Minibinder design against cellulose synthase subunit D from Pseudacidovorax

Target sequence: MELGEGLPDSELKALFARLGRRVAQSMPLERCQTVAELEAAMNRAWADMRWGFVRLHEDEDRLWLQHHCQPLVASFGSVSLPWAQSFFEGVYEGWLEAQGSPAALAVSALVPDAVEPTVSPRIHLQLHRRADR

Starting binder sequence: SFFNFDFLSEEEKEEIKELAFEIIELAFEIIFPLPSDDDDDDDDDDVEEKIKELKKLIKKFMKLYKKFPDNEVAKELYKVVKAFEQIVDYLRNN

Here is the predicted structure of the unmutated complex.
């Protein structure tokens, strides 16, 4: 049975994307020159919030982000995962835009593993061109 | 009848959604305040006023939620509202 024909889901996603950007505004990062510096700065902010940590992964032409949620935040996302994805998309887009990421790039979450009841959820995201989705 | 239950239910469904969104947004203002470039050292009274308003909104939400306990959208909003209440309460005690 579908939940409300998707209308509340789309509004909830939009809300959490906006809230994620607010987090980036409220916890701005210092200017970073390397991915290692960026990861460290992001993790200082996440540690202050107690919302887990992120691992950054750069390959040939893409930046990958893996967010490891703490148990409290994992309880948040276990039933409402789409809004959690939108929230983190907003946070990471906001932080990366402040570091100079061009508007043509966006952060999008990847489809999560459907079966993982006992492991803290990980949210996988990538920085990509908007048209490549 | 002009005043059937379906009409009242639809209006109340929109109200519960709007109230949930208001609660979530206020909770985020409490959890993630925007940075101040001012040396003002006391925002505690503002935070306490926001927490009082948050609790008031949650009370309204719970009254409406009790009318629709089997509605799946309301259940999802309830889980989110309760999660933010827990986060705010945690931050207040630490």
């Amino acid at each position: 049975m579908e939940l409300g024909e998707g209308l509340p889901d789309s509004e909830l996603k939009a809300l959490f994307a906006r809230l994620g950007r607010r987090v980036a505004q409220s916890m701005p990062l210092e200017r970073c020159q390397t991915v290692a510096e960026l990861e460290a700065a992001m993790n200082r902010a996440w540690a202050d919030m107690r919302w887990g940590f992120v691992r950054l992964h750069e390959d040939e032409d893409r930046l990958w982000l893996q967010h490891h949620c703490q148990p409290l935040v994992a309880s948040f996302g276990s039933v409402s995962l789409p809004w959690a994805q939108s929230f983190f998309e907003g946070v990471y887009e906001g932080w990366l835009e402040a570091q100079g990421s061009p508007a043509a790039l966006a952060v999008s979450a990847l489809v999560p593993d459907a079966v993982e009841p006992t492991v803290s959820p990980r949210i996988h995201l990538q920085l990509h061109r908007r048209a490549d989705r | 009848s002009f005043f059937n239950f379906d009409f009242l239910s639809e209006e109340e469904k929109e109200e519960i959604k709007e109230l949930a969104f208001e609660i979530i947004e206020l909770a985020f203002e409490i959890i993630f305040p925007l940075p101040s470039d001012d040396d003002d050292d006391d925002d505690d009274d503002d935070v306490e006023e926001k927490i009082k308003e948050l609790k008031k909104l949650i009370k309204k939400f719970m009254k409406l939620y009790k009318k629709f306990p089997d509605n799946e959208v309301a259940k999802e909003l309830y889980k989110v509202v309760k999660a933010f209440e827990q986060i705010v309460d945690y931050l207040r005690n630490n």

All structures and binding outcomes described here are computed predictions rather than measurements.

Candidate 1. Pro35Ala changes a binder loop residue that rests against target Ser26. Compared with the reference (the best design so far, here the starting sequence), the mutation is predicted to be neutral. The binder shifts, Ala35 finds no steady partner, and binder Leu34 also leaves Ser26, so these contacts appear dispensable in this background. The reference is unchanged.

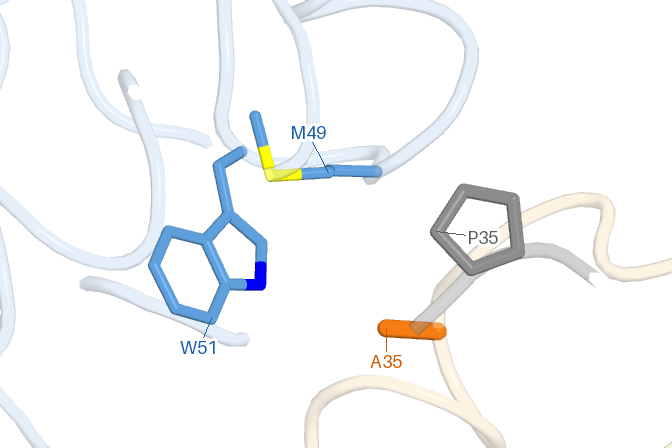
Pro35Ala near target Met49 and Trp51, with the earlier binder overlaid on the new pose; in the close-ups, the old side chain is gray, the new one orange and target residues blue. Here and below, any dashes link polar atoms that lie close in one sampled model; the text counts only contacts that most of the models share.

Candidate 2. Phe21Gln replaces a ring in the binder's first helix that lies against target Glu11, Leu12 and Leu15. This candidate is expected to be a weaker binder and is set aside. It has no reliably predicted placement on the target. A smaller, polar amide is probably a poor substitute for a broad hydrophobic face over the leucines.

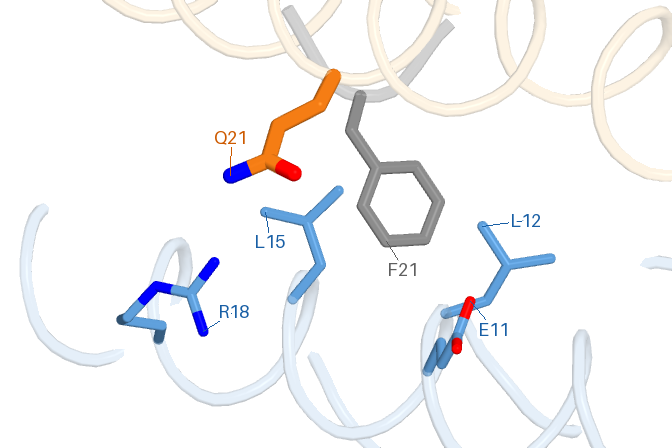
Phe21Gln with target Glu11, Leu12, Leu15 and Arg18.

Candidate 3. Phe84Leu alters a residue in the binder's third helix that contacts target Phe16 and Phe76. The mutation is expected to enhance affinity, and the candidate becomes the reference. Leu84 touches only Phe76, while binder Lys17 keeps its salt bridge to target Glu11 but loses its packing there. These losses do not explain the gain, though a smaller hydrophobic side chain may fit more easily beside the target's rings.

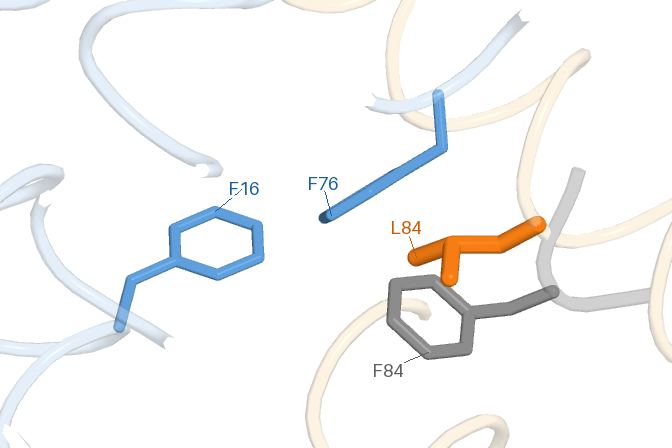
Phe84Leu with target Phe16 and Phe76.

Candidate 4. In Lys17His + Phe32Trp, the first-helix lysine being replaced forms a salt bridge with target Glu11, and the loop phenylalanine nestles among target Val23, Met49, Trp51 and Phe87. The pair is predicted to bind much more weakly and is dropped. No dependable pose emerges. Mostly uncharged histidine could forfeit the salt bridge, and tryptophan could crowd the hydrophobic site, but their effects cannot be separated.

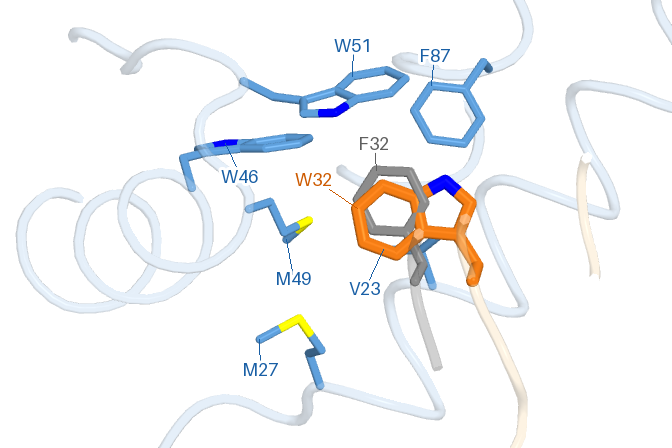
Phe32Trp with target Val23, Met27, Trp46, Met49, Trp51 and Phe87.

Candidate 5. Phe28Tyr adds a hydroxyl to a first-helix ring that contacts target Phe16, Leu19 and Phe87. Affinity is expected to stay about the same, and the reference stands. The pose is different, however: Tyr28 lies against target Leu15 and Arg18 and hydrogen-bonds to the arginine. The hydroxyl thus finds a polar partner away from the original site, which is no evidence that the site itself accepts it.

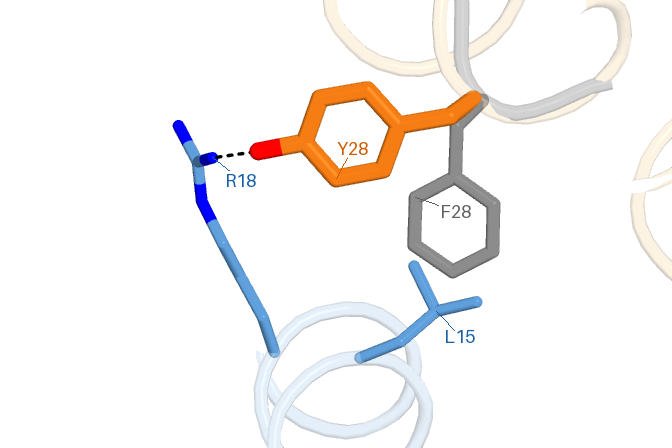
Phe28Tyr with target Leu15 and Arg18, the earlier binder overlaid on the new pose.

Candidate 6. Glu25Gln removes the charge from a first-helix residue that touches target Leu15 in the reference. The mutation is expected to reduce affinity sharply and is not kept. The binder moves, and Gln25 only grazes target Arg18. Glu25 forms a salt bridge with that arginine in the starting design, so lost charge attraction is a plausible cause, although the reference does not show the bridge.

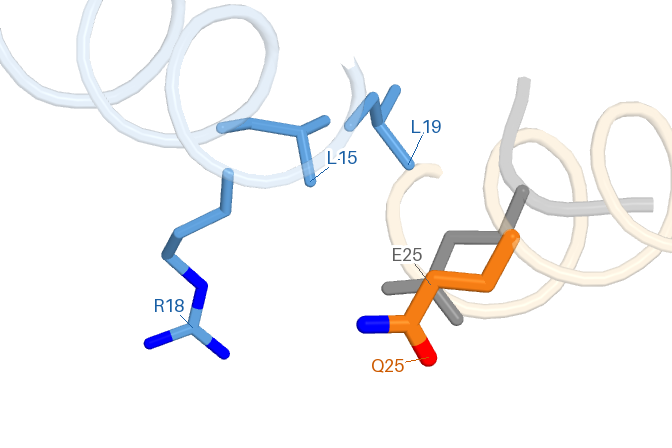
Glu25Gln with target Leu15, Arg18 and Leu19.

Candidate 7. Val80Ile + Ile87Met changes the third helix, where the valine meets target Phe16 and Trp83 and the isoleucine meets target Trp51. Predicted to bind more tightly, this candidate becomes the reference. Ile80 keeps the valine's partners and also reaches target Phe76, while Met87 stays on Trp51. The backbone of binder Phe32 gains a hydrogen bond to target Arg22, and binder Leu34 picks up target Gln25, though binder Tyr90 leaves target Leu72. Fuller packing among the aromatic residues may be responsible, but neither mutation can be credited alone.

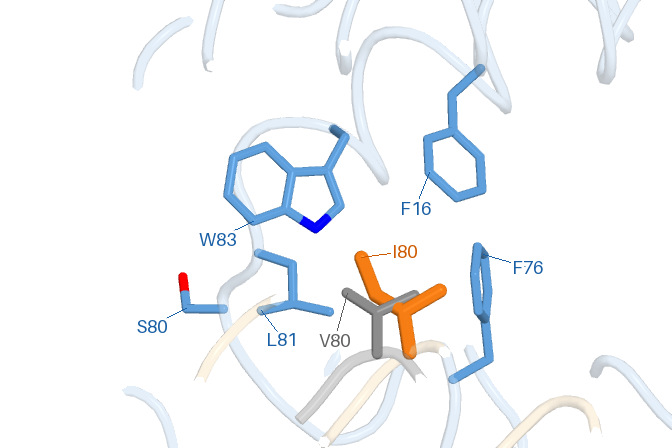
Val80Ile with target Phe16, Phe76, Ser80, Leu81 and Trp83.

Candidate 8. Met87Tyr puts a ring in place of the binder methionine that touches target Trp51. The change is predicted to be neutral, so methionine stays. Tyr87 lies against target Met49, Trp51 and Leu72 and hydrogen-bonds to Trp51 and the Met49 backbone. The position appears to have room for varied side chains, and the new hydrogen bonds may only repay the cost of taking polar groups out of water.

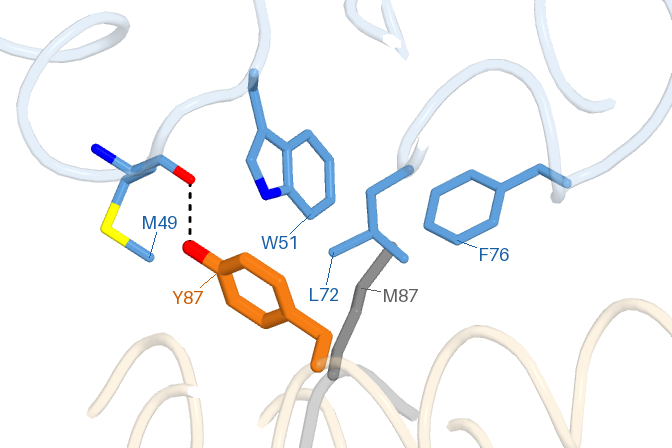
Met87Tyr with target Met49, Trp51, Leu72 and Phe76.

Candidate 9. Phe28Tyr is now made in the current reference, where the binder's ring contacts target Leu19, Val23 and Phe87. This time the candidate is expected to be a far weaker binder, and it is discarded. Its pose is too uncertain to interpret. A hydroxyl is probably unwelcome in this nonpolar site, and the alternative arrangement of candidate 5 may be unavailable with the altered third helix.

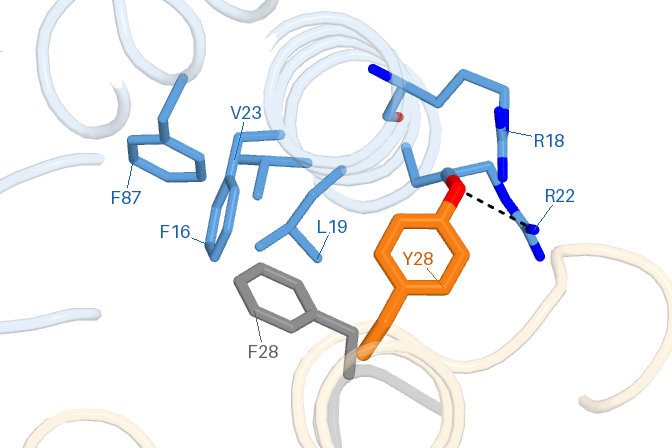
Phe28Tyr with target Phe16, Arg18, Leu19, Arg22, Val23 and Phe87.

Candidate 10. Glu76Ile replaces an acidic third-helix residue that lies against target Trp83. The mutation is predicted to be beneficial and is carried into a new reference. Ile76 contacts target Leu7 and Val79 as well as Trp83, a hydrophobic patch that likely suits a branched hydrocarbon better than a carboxylate. Other contacts rearrange: binder Lys79 gains target Phe76, binder Phe32 gains target Met27, and binder Phe28 trades target Val23 for Trp51, which binder Met87 no longer touches.

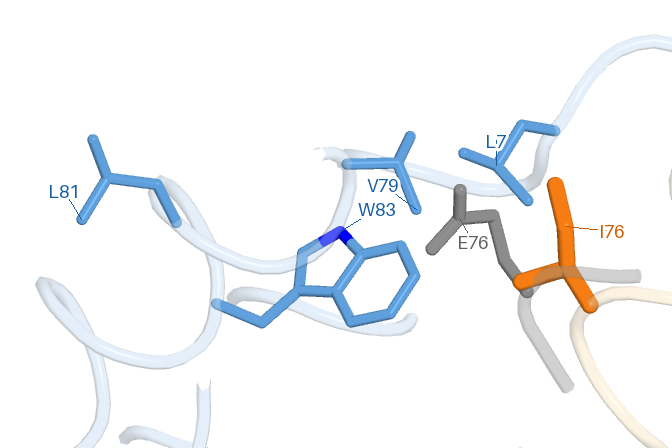
Glu76Ile with target Leu7, Val79, Leu81 and Trp83.

Candidate 11. Pro35Ala + Glu72Pro removes the binder's loop proline from target Ser26 and introduces a proline at a third-helix position with no consistent target contact. Together they are expected to reduce affinity, and neither is retained. Neither new residue engages the target steadily, and the pose shifts. Binder Glu29 gains a salt bridge to target Arg22, but binder Phe32 loses target Met27 and binder Leu34 loses target Gln25 and Ser26. A loosened loop or a proline-disturbed helix could be the cause; Pro35Ala was tested alone only in the starting design.

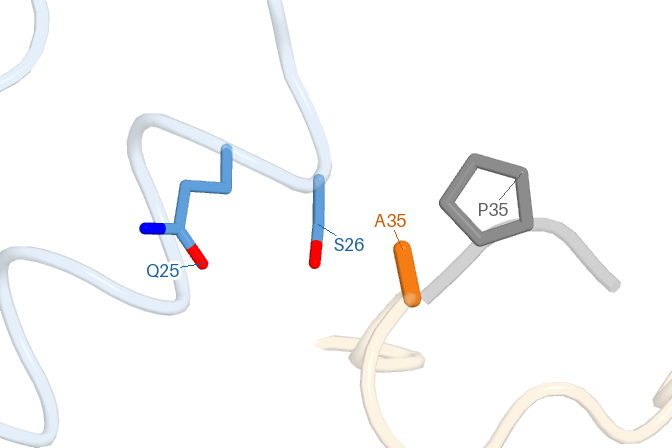
Pro35Ala with target Gln25 and Ser26.

Candidate 12. Glu29Asp shortens a first-helix side chain that rests against target Arg22. Little change in affinity is expected, and the reference keeps glutamate. Asp29 forms a salt bridge with the arginine, suggesting that either acid suits this position.

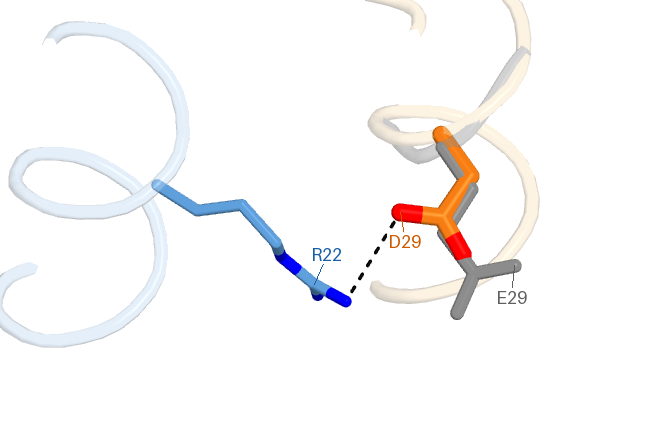
Glu29Asp with target Arg22.

Candidate 13. Phe21Trp enlarges the binder ring that covers target Glu11, Leu12 and Leu15. The candidate is predicted to bind about as tightly as the reference and does not replace it. Trp21 has the same partners. Taken with the glutamine result, this suggests that a large hydrophobic face matters here more than the particular ring.

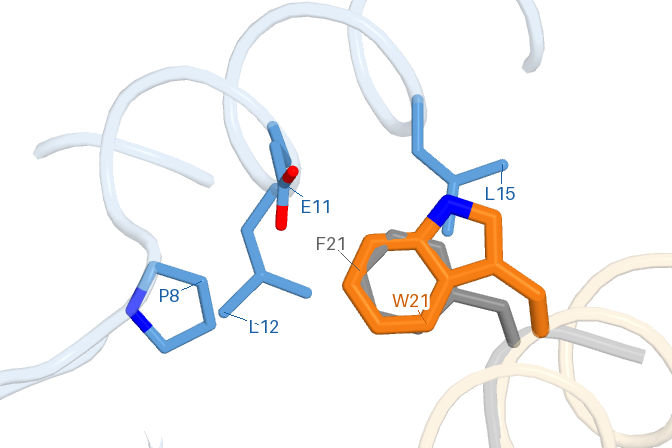
Phe21Trp with target Pro8, Glu11, Leu12 and Leu15.

Candidate 14. Val73Ala trims a third-helix residue that touches target Gly6. The predicted effect is neutral, leaving the reference as it is. Ala73 contacts target Leu3 and Leu7, and binder Leu77 also reaches Leu7, while binder Tyr90 loses a hydrogen bond to target Arg50. The target's N-terminal segment may be pliable enough to settle against either small side chain.

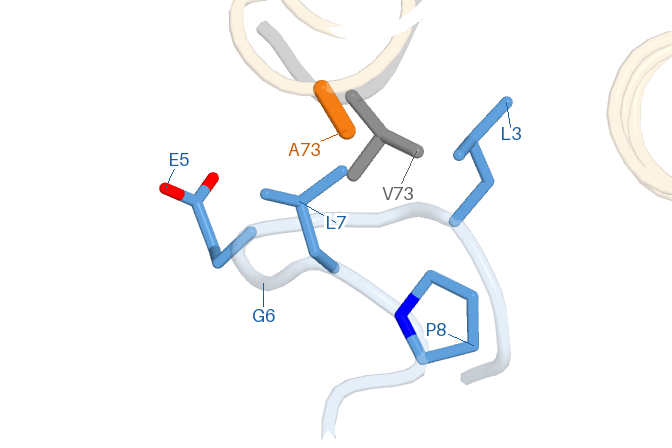
Val73Ala with target Leu3, Glu5, Gly6, Leu7 and Pro8.

Candidate 15. Ile31Phe + Pro35Ala changes a first-helix residue that only brushes target Met49, along with the loop proline on target Ser26. The combination is predicted to be deleterious and is not adopted. Neither replacement holds a steady contact. Binder Phe28 gains target Val23 but loses target Phe16 and Trp51, and binder Phe32 also loses Trp51. Disturbed packing of these neighboring rings may explain the decline, though it cannot be assigned to either mutation.

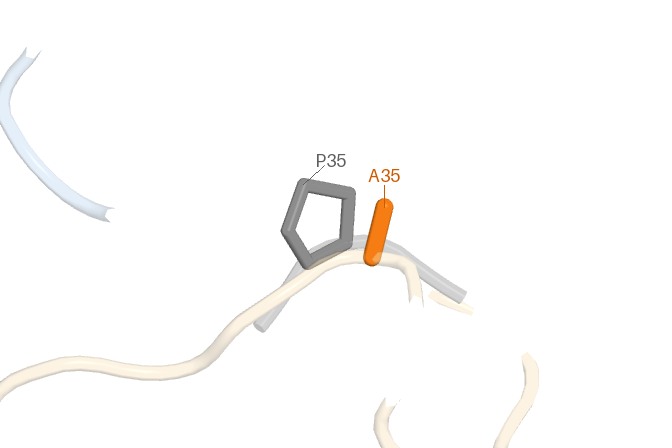
Pro35Ala with the earlier binder overlaid on the new pose and no target residue close enough to draw.

Candidate 16. Lys13Arg swaps one positive side chain for another at a first-helix position in marginal contact with target Glu5. The swap is predicted to be neutral, and lysine remains. Arg13 touches target Gly4 and hydrogen-bonds to its backbone, while binder Ile76 loses target Trp83. A hydrogen bond at the edge of the interface probably offers little over one to water.

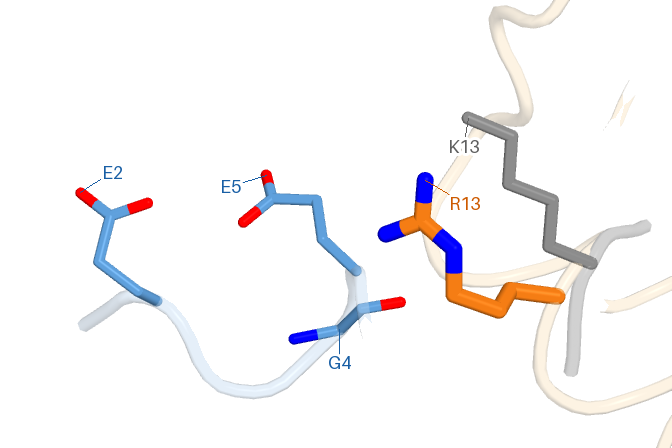
Lys13Arg with target Glu2, Gly4 and Glu5.

Candidate 17. Phe32Ile replaces the binder loop's ring, which sits among target Val23, Met27, Met49 and Trp51 while the residue's backbone hydrogen-bonds to target Arg22. The candidate is predicted to bind far more weakly and is rejected. The pose shifts and Ile32 retains only Val23. Binder Glu29 and Leu34 lose Arg22, and Leu34 also leaves target Gln25, despite some new contacts along the helices. Isoleucine is probably too short and differently shaped to fill this site and anchor the loop.

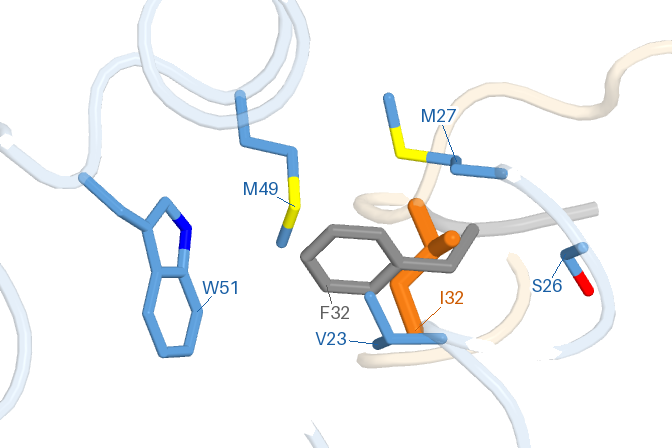
Phe32Ile with target Val23, Ser26, Met27, Met49 and Trp51.

The best design overall is candidate 10, which carries Glu76Ile + Val80Ile + Phe84Leu + Ile87Met. It is expected to be a much stronger binder than the starting design, and its interface is predicted with confidence.

Final binder sequence: SFFNFDFLSEEEKEEIKELAFEIIELAFEIIFPLPSDDDDDDDDDDVEEKIKELKKLIKKFMKLYKKFPDNEVAKILYKIVKALEQMVDYLRNN

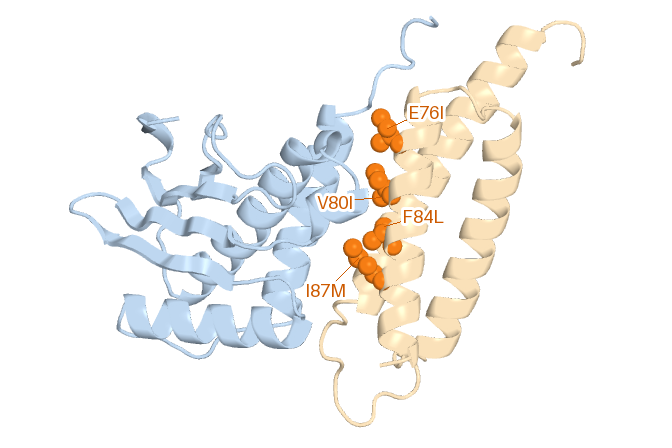
The final complex, with the target pale blue, the binder pale orange and the side chains that differ from the start as orange spheres.

The predictions favor a binder that covers this target's hydrophobic helical surface with well-fitted side chains. Binder position 21 needs a large ring, phenylalanine or tryptophan, over target Leu12 and Leu15. Phenylalanine is preferred at binder position 28, against target Phe16, Leu19, Trp51 and Phe87, and at position 32, among target Val23, Met27, Met49 and Trp51. An acid is favored at binder position 25, opposite target Arg18, and either acid serves at position 29, beside target Arg22.

On the binder's third helix, the predictions favor aliphatic residues: Ile76 against target Leu7, Val79 and Trp83, and Leu84 against target Phe76. Binder Ile80, which meets target Phe76 and Trp83, is supported only jointly with Met87. Binder positions 13, 73 and 87 tolerate the alternatives tried, and the hydrogen bonds added at 13 and 87 bring no predicted gain.

The changes to avoid in the binder are a polar amide at 21, loss of the charge at 25, a hydroxyl at 28, a smaller branched residue at 32 and a return to glutamate at 76. The pair Lys17His + Phe32Trp is also disfavored. Binder Pro35 is safest left in place, since replacing it is predicted to be neutral alone and deleterious in both combinations tried.